Client: How does a binder grip a site where greasy side chains sit among amides and charges? Covering hydrocarbon is favorable, but a buried polar group needs a partner to replace its water. My target is a cytochrome c domain-containing protein from Alphaproteobacteria.

Target sequence: MINYKLLIILSFILFFKQLTADQNLDKGKVIAENICSVCHGVNGQANTGGNSVLVPNLTAQNEFYLIEKLKDYKSKKLEHHQMSLIADMLSVDDIKNVSKWYSSIKIEIEDIEK

My starting design is a 79-residue minibinder: SRELRRVRREIREVRMDIRRARRMIRRIIRRIRRLRREGGEEAEREIREARRMLRILEALEVSFEQQEARLEQQEAILQ

Predicted starting complex, target first:
Amino acid sequence: MINYKLLIILSFILFFKQLTADQNLDKGKVIAENICSVCHGVNGQANTGGNSVLVPNLTAQNEFYLIEKLKDYKSKKLEHHQMSLIADMLSVDDIKNVSKWYSSIKIEIEDIEK
Amino acid sequence: SRELRRVRREIREVRMDIRRARRMIRRIIRRIRRLRREGGEEAEREIREARRMLRILEALEVSFEQQEARLEQQEAILQ
């Protein structure tokens, strides 16, 4: 016997998860544009002309790696004058959201045969 | 000297960071003023989030200004 109520409930769960994922990506972009872009750019390409040569690019970096590094700054396992300050002032949700943003950026190779 | 050239380069770089931070601060302040004119519950939520970002940027600007001052002291010693 097919249980239509279970199918409807599952459908709502899947829809709600997709809506929540889209909202988190938007929140990550807002953090990147307003704070991180000062040094890392909104797209994760470091601004070498306005920072030390050691500002890492973030574009398409592994999401879990970004989360762990920001948490390491927040917990003082890693220390840096600016990154420790930023990570301390970001919530855990901010860290997850901005890491999702930078990790989701796609890189394409330019077509050389034009 | 090599060390003096390094310090001068770092001064130029942190000054650019300060300028970028100040531009972002001004952009957020203008956005808050616009949202206050619009009013409503959605605008109030956006204002609260914008003010949170503003506090972070202001702390970041102060950190860069302190770094600039340290570098300027180093430059003065090396000259």
């Amino acid at each position: 016997m097919i249980n239509y109520k279970l199918l409807i409930i599952l459908s709502f769960i899947l829809f709600f998860k997709q809506l929540t994922a889209d909202q988190n990506l938007d929140k990550g972009k807002v953090i990147a544009e307003n704070i991180c872009s000062v040094c890392h750019g909104v797209n994760g390409q470091a601004n070498t002309g306005g920072n030390s040569v050691l500002v890492p690019n973030l574009t398409a970096q592994n999401e879990f790696y970004l989360i762990e590094k920001l948490k390491d700054y927040k917990s003082k396992k890693l220390e840096h004058h600016q990154m420790s300050l930023i990570a301390d002032m970001l919530s855990v949700d901010d860290i997850k959201n901005v890491s999702k943003w930078y990790s989701s950026i796609k890189i394409e190779i330019e077509d050389i045969e034009k | 000297s090599r060390e003096l050239r390094r310090v001068r380069r770092e001064i130029r770089e942190v000054r650019m960071d300060i300028r970028r931070a100040r531009r972002m601060i001004r952009r957020i302040i203008r956005r808050i003023r616009r949202l206050r004119r619009e009013g409503g519950e959605e605008a109030e939520r956006e204002i609260r989030e914008a003010r949170r970002m503003l506090r972070i940027l202001e702390a970041l600007e102060v950190s860069f200004e302190q770094q600039e001052a340290r570098l300027e002291q180093q430059e003065a010693i090396l000259q």

Consultant: It meets that site with two helices. None of these binders has been made or assayed, so every structure and outcome is a prediction. We compare each variant with the parent sequence, meaning the best design so far.

Client: Would you expect R27I with R52L to loosen the binder's hold?

Consultant: Yes, the predicted hold is far looser. Binder Arg27, in the first helix, has no lasting target contact, while Arg52, in the second, forms a salt bridge with target Asp94. Leucine cannot pair with that charge, a plausible cause, but the changes come together and the variant cannot be placed reliably.

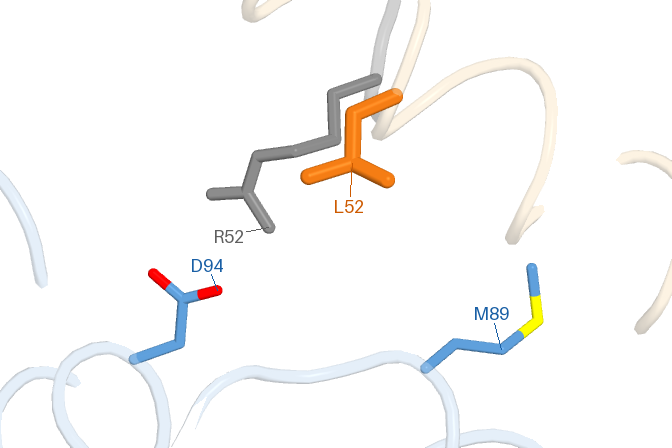
R52L near target Met89 and Asp94, with the old side chain gray, the new one orange and target residues blue. The close-ups each come from a single predicted structure, whose polar contacts are dashed; the description keeps to bonds found in a majority of the models.

Client: How does D17F compare with the parent sequence?

Consultant: It probably outperforms it. In the first helix, aspartate lies against target Gly50, whereas phenylalanine reaches target Val38, Cys39 and Val55. Covering that nonpolar patch with a ring likely explains the gain. Binder Glu13 also adds hydrogen bonds to target Asn47 and Ser52. D17F is carried forward.

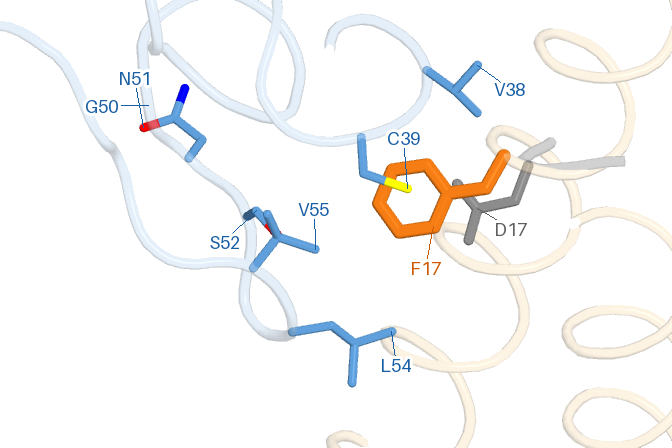
D17F with target Val38, Cys39, Gly50 and Val55.

Client: Could L57Y strengthen binding?

Consultant: No, it is predicted to reduce binding. Leu57, in the binder's second helix, only grazes target Asn34, Ile35 and Val38. Tyrosine meets Val38 and hydrogen-bonds to the Asn34 backbone, but binder Met24 loses Asn34 and binder Glu13 loses its bond to target Asn47. The larger ring may unsettle the first helix.

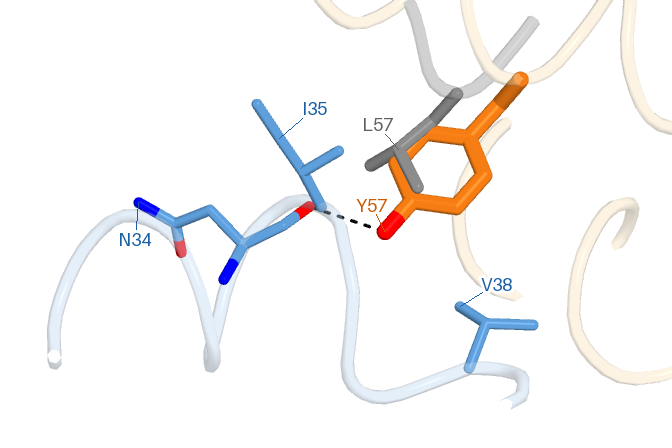
L57Y beside target Asn34, Ile35 and Val38.

Client: True or false: R55V with L57Y would boost affinity.

Consultant: False; predicted affinity falls sharply. Tyrosine makes much the same trade as before, and binder position 55, also in the second helix, skims target Met89 as either arginine or valine. Valine seems to add a cost that the contacts do not explain.

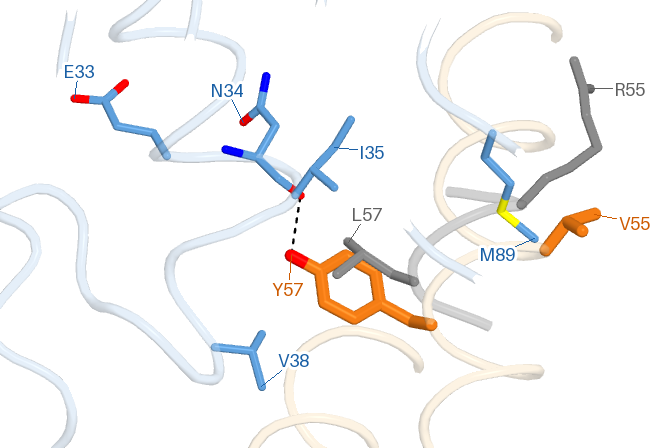
R55V and L57Y with target Asn34, Val38 and Met89.

Client: Would you expect A21Y to loosen the hold?

Consultant: Yes, the modelled hold loosens. Ala21, in the binder's first helix, scarcely reaches target Val38. Tyrosine rests on Val38 and neighboring Cys39, but binder Leu60 loses Val38 and binder Glu13 loses a bond to the backbone of target Leu54. The ring may compete for surface already in use.

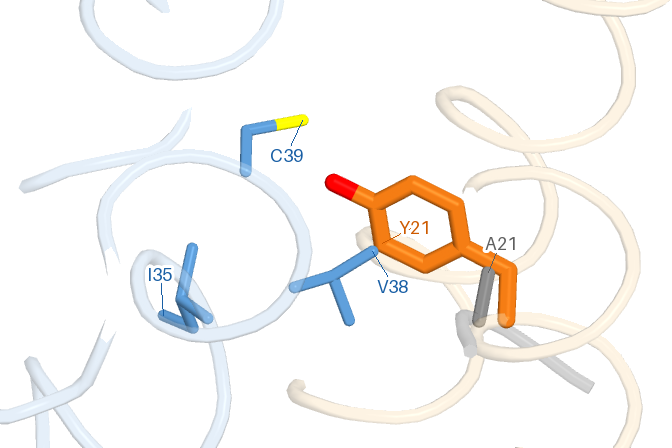
A21Y beside target Ile35, Val38 and Cys39.

Client: Evaluate E10T against the parent sequence.

Consultant: It probably matches it. Glu10, in the binder's first helix, leans on target Leu54, and threonine gives that up. New contacts elsewhere, binder Ile28 with target Asn34 and binder Ala59 with target Met89, may compensate. The parent sequence stays.

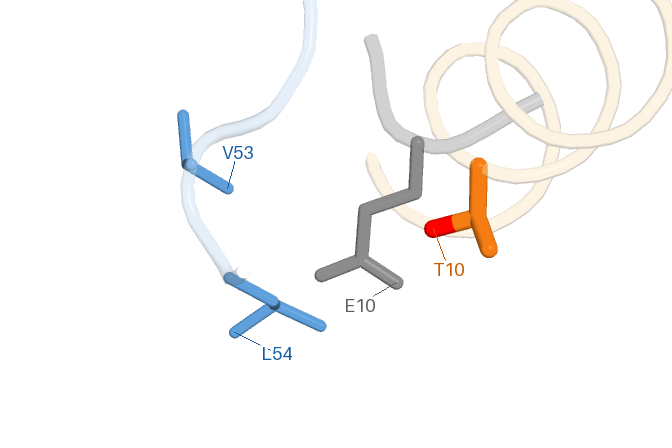
E10T near target Val53 and Leu54.

Client: Could R55M with Q67N improve binding?

Consultant: No, computed binding is much weaker. Binder position 55 still only brushes target Met89. Farther along the second helix, Gln67 hydrogen-bonds to target Gln82, and the shorter asparagine loses that bond. Either change could be responsible.

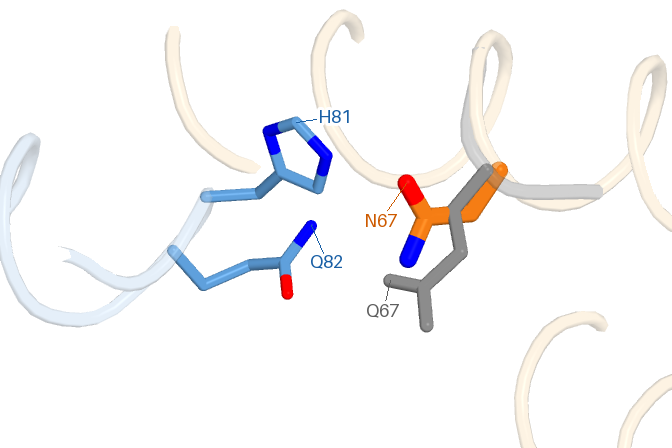
Q67N near target His81 and Gln82.

Client: True or false: A59S with R70S would raise affinity.

Consultant: False; expected affinity goes down. In the binder's second helix, Ser59 keeps alanine's contact with target Leu85, but brings a hydroxyl to a greasy surface. Ser70 loses arginine's hydrogen bond and contact with target His81. This variant cannot separate the two possible costs.

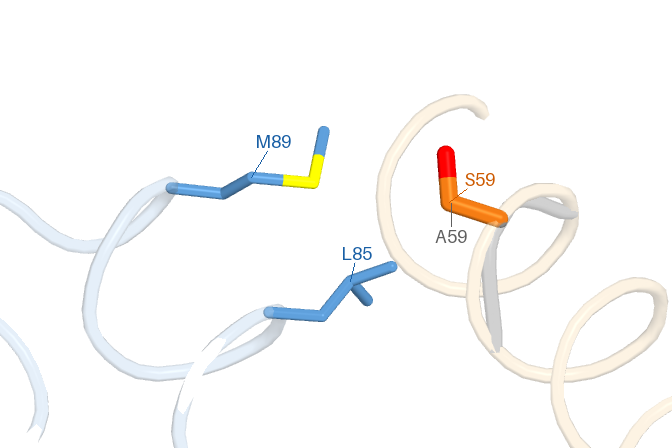
A59S beside target Leu85 and Met89.

Client: Would you expect I56K with L60F to loosen the hold?

Consultant: Yes, the predicted hold loosens greatly. In the parent's second helix, Ile56 sits against target Ile35 and Met89, and Leu60 against target Val38, Gln82 and Ile86. No trustworthy bound arrangement emerges for the variant. Lysine may bury a charge in this largely nonpolar area, phenylalanine may crowd it, or both.

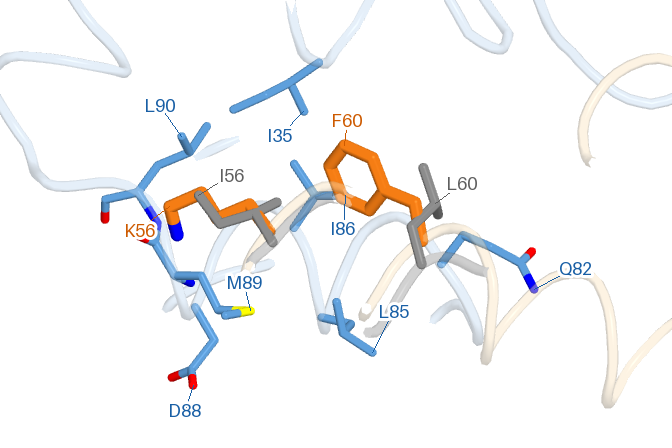
I56K and L60F laid onto the parent's pose, with target Ile35, Gln82, Ile86 and Met89.

Client: How does I56M with F64L compare?

Consultant: It probably outperforms the parent sequence. Binder Met56 retains target Ile35 and Met89, while Leu64, two turns along, keeps target Gln82 but drops phenylalanine's contact with target Cys39. Binder Leu57 now settles against Ile35, and Gln82 gains a hydrogen bond with the backbone of binder Ser63 while losing one with binder Gln67. A flexible methionine and a smaller leucine may seat the helix better, though neither earns separate credit. Both are carried forward.

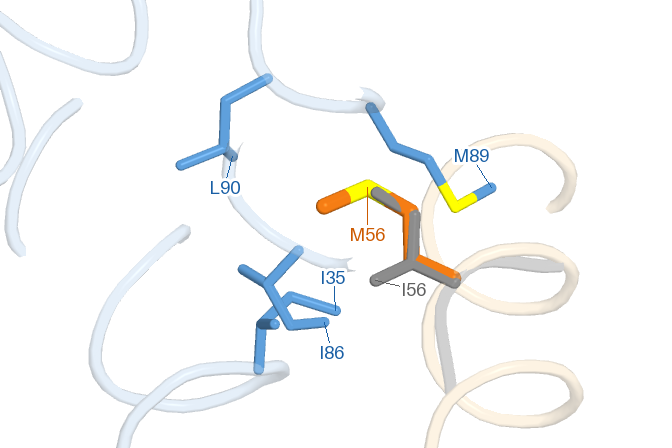
I56M among target Ile35, Ile86, Met89 and Leu90.

Client: Could Q67T with R70E boost binding?

Consultant: No, predicted binding stays about level. Binder Thr67 hydrogen-bonds to target Gln82, which the parent's glutamine now only grazes, while binder Glu70 forfeits arginine's bond to target His81. Gain and loss may cancel, and neither change is kept.

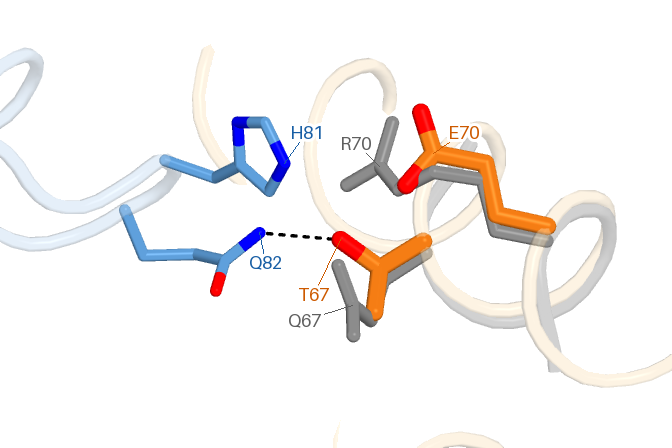
Q67T and R70E near target His81 and Gln82.

Client: True or false: I77A would boost affinity.

Consultant: False; computed affinity stays level. Near the end of the binder's second helix, neither isoleucine nor alanine steadily engages the target, which likely explains the indifference. Isoleucine stays.

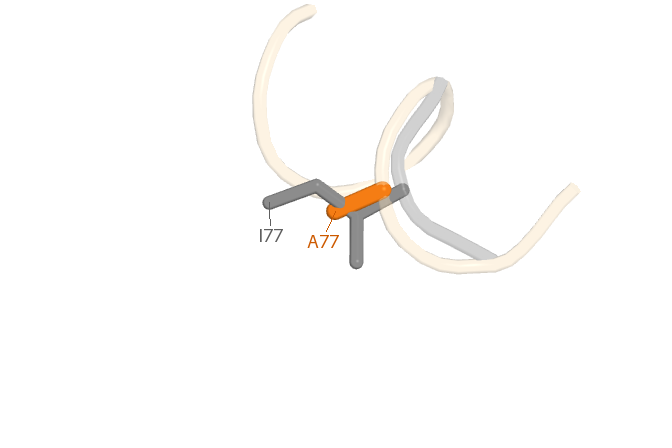
I77A, with no target residue close enough to draw.

Client: Would you expect M24Q with R70E to loosen the hold?

Consultant: No, the modelled hold is about unchanged. Met24, in the binder's first helix, lies against target Asn34. Glutamine keeps that contact and hydrogen-bonds to Asn34 and the target backbone there and at Glu33. Binder Glu70 again lacks the bond to target His81. The new bonds may merely repay that loss, or the cost of shedding water. Neither change is adopted.

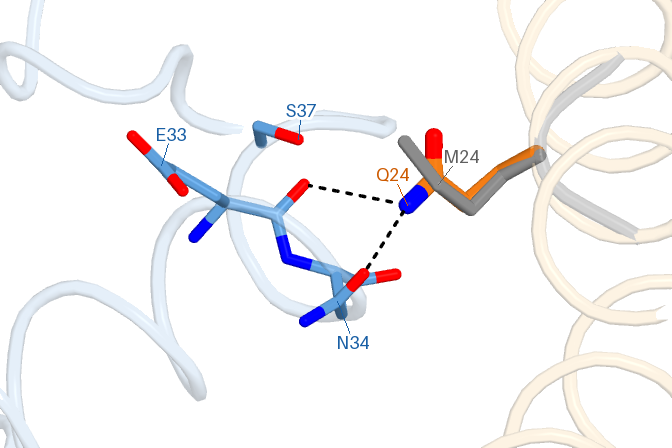
M24Q beside target Glu33, Asn34 and Ser37.

Client: Evaluate M16L against the parent sequence.

Consultant: It probably matches it. Met16, in the binder's first helix, rests on target Asn47, which leucine hardly reaches. That contact with a polar loop residue seems to contribute little. Methionine stays.

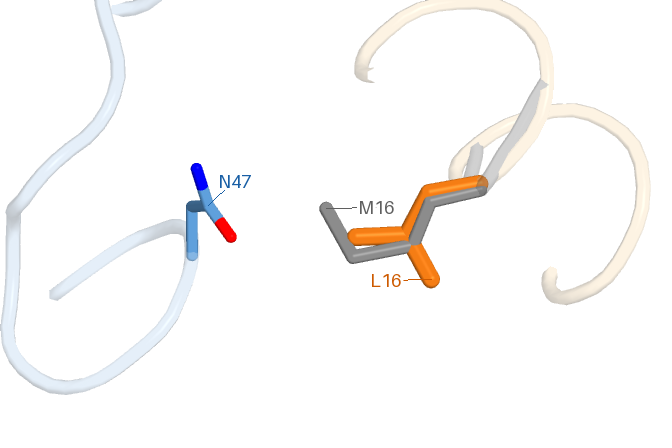
M16L near target Asn47.

Client: Could E13I strengthen binding?

Consultant: No, it is predicted to reduce binding severely. Glu13, in the binder's first helix, hydrogen-bonds to target Asn47, Ser52 and the backbone of Val53. Isoleucine's side chain can make none of those bonds, and the variant's placement becomes uncertain. Glutamate likely anchors the helix to this loop.

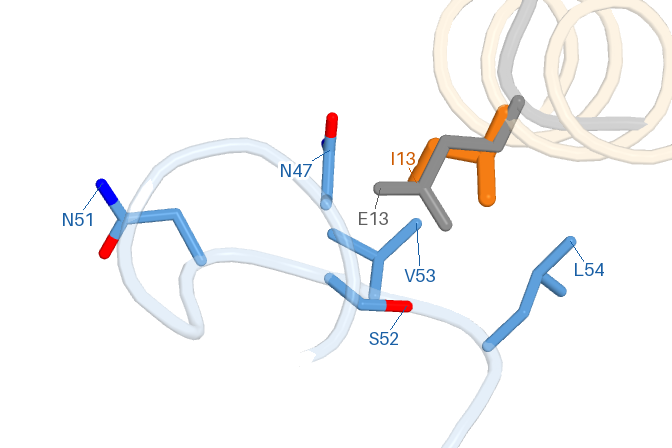
E13I laid onto the parent's pose, with target Asn47, Ser52 and Val53.

Client: True or false: R55V alone would raise affinity.

Consultant: False; predicted affinity goes down. Binder Arg55 only skims target Met89, and valine has no lasting contact, too small a difference to explain the result. Longer-range electrostatics or arginine's greater preference for helices might matter.

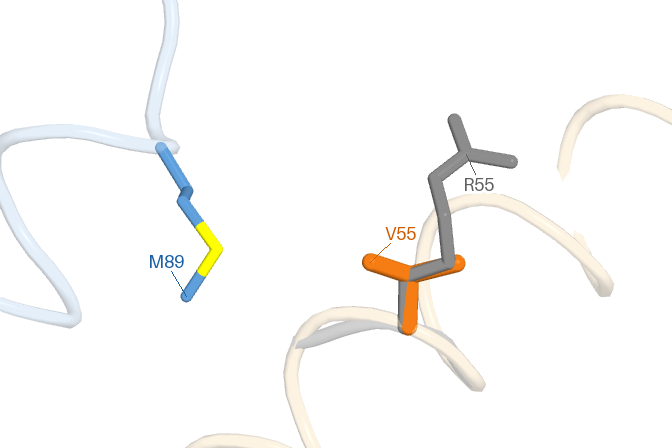
R55V near target Met89.

Client: Would you expect M24Y to loosen the hold?

Consultant: Yes, the computed hold is far looser. Binder Tyr24 keeps methionine's contact with target Asn34, adds target Ser37 and Val38, and hydrogen-bonds to Ser37. Those contacts do not explain the drop. Since glutamine appears tolerated here, the rigid ring may fit less well than a slender, flexible chain.

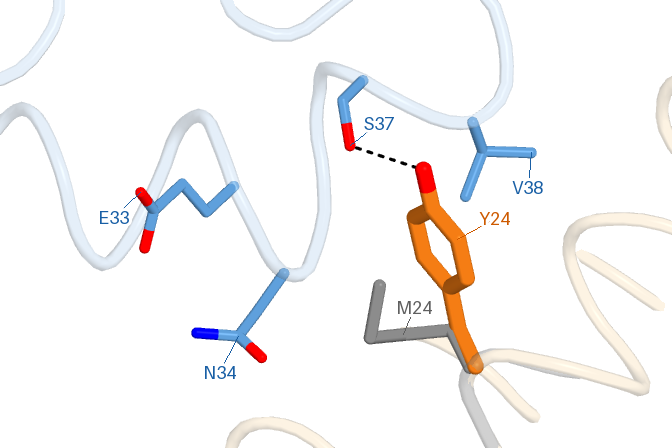
M24Y beside target Asn34, Ser37 and Val38.

Client: Which design comes out best overall?

Consultant: The one carrying D17F, I56M and F64L. It is predicted to bind far better than the starting design, with a confidently modelled interface.

Its sequence: SRELRRVRREIREVRMFIRRARRMIRRIIRRIRRLRREGGEEAEREIREARRMLRMLEALEVSLEQQEARLEQQEAILQ

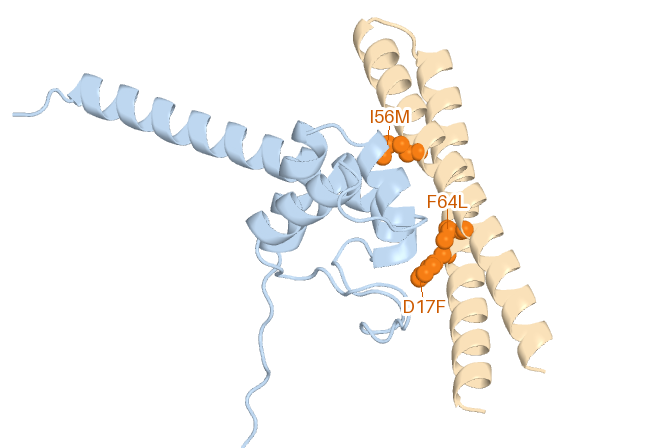
The final complex, with the target pale blue, the binder pale orange and the side chains changed by D17F, I56M and F64L as orange spheres.

Client: So what does this target want from a binder?

Consultant: The predictions favor a nonpolar center flanked by polar anchors. On the first helix, that means an aromatic Phe17 over target Val38, Cys39, Leu54 and Val55, and Glu13 hydrogen-bonding to the target loop around Ser52. On the second, they favor Met56 against target Ile35 and Met89, together with Leu64 beside target Gln82, and Leu60 against target Val38 and Ile86. Binder Arg52 opposite target Asp94 also looks worth keeping, although the evidence for these second-helix positions comes from paired changes.

Binder positions 10, 16 and 77 appear forgiving. The predictions disfavor tyrosine at binder positions 21, 24 and 57 despite its added contacts, isoleucine at 13, valine in place of Arg55, and lysine at 56 combined with phenylalanine at 60.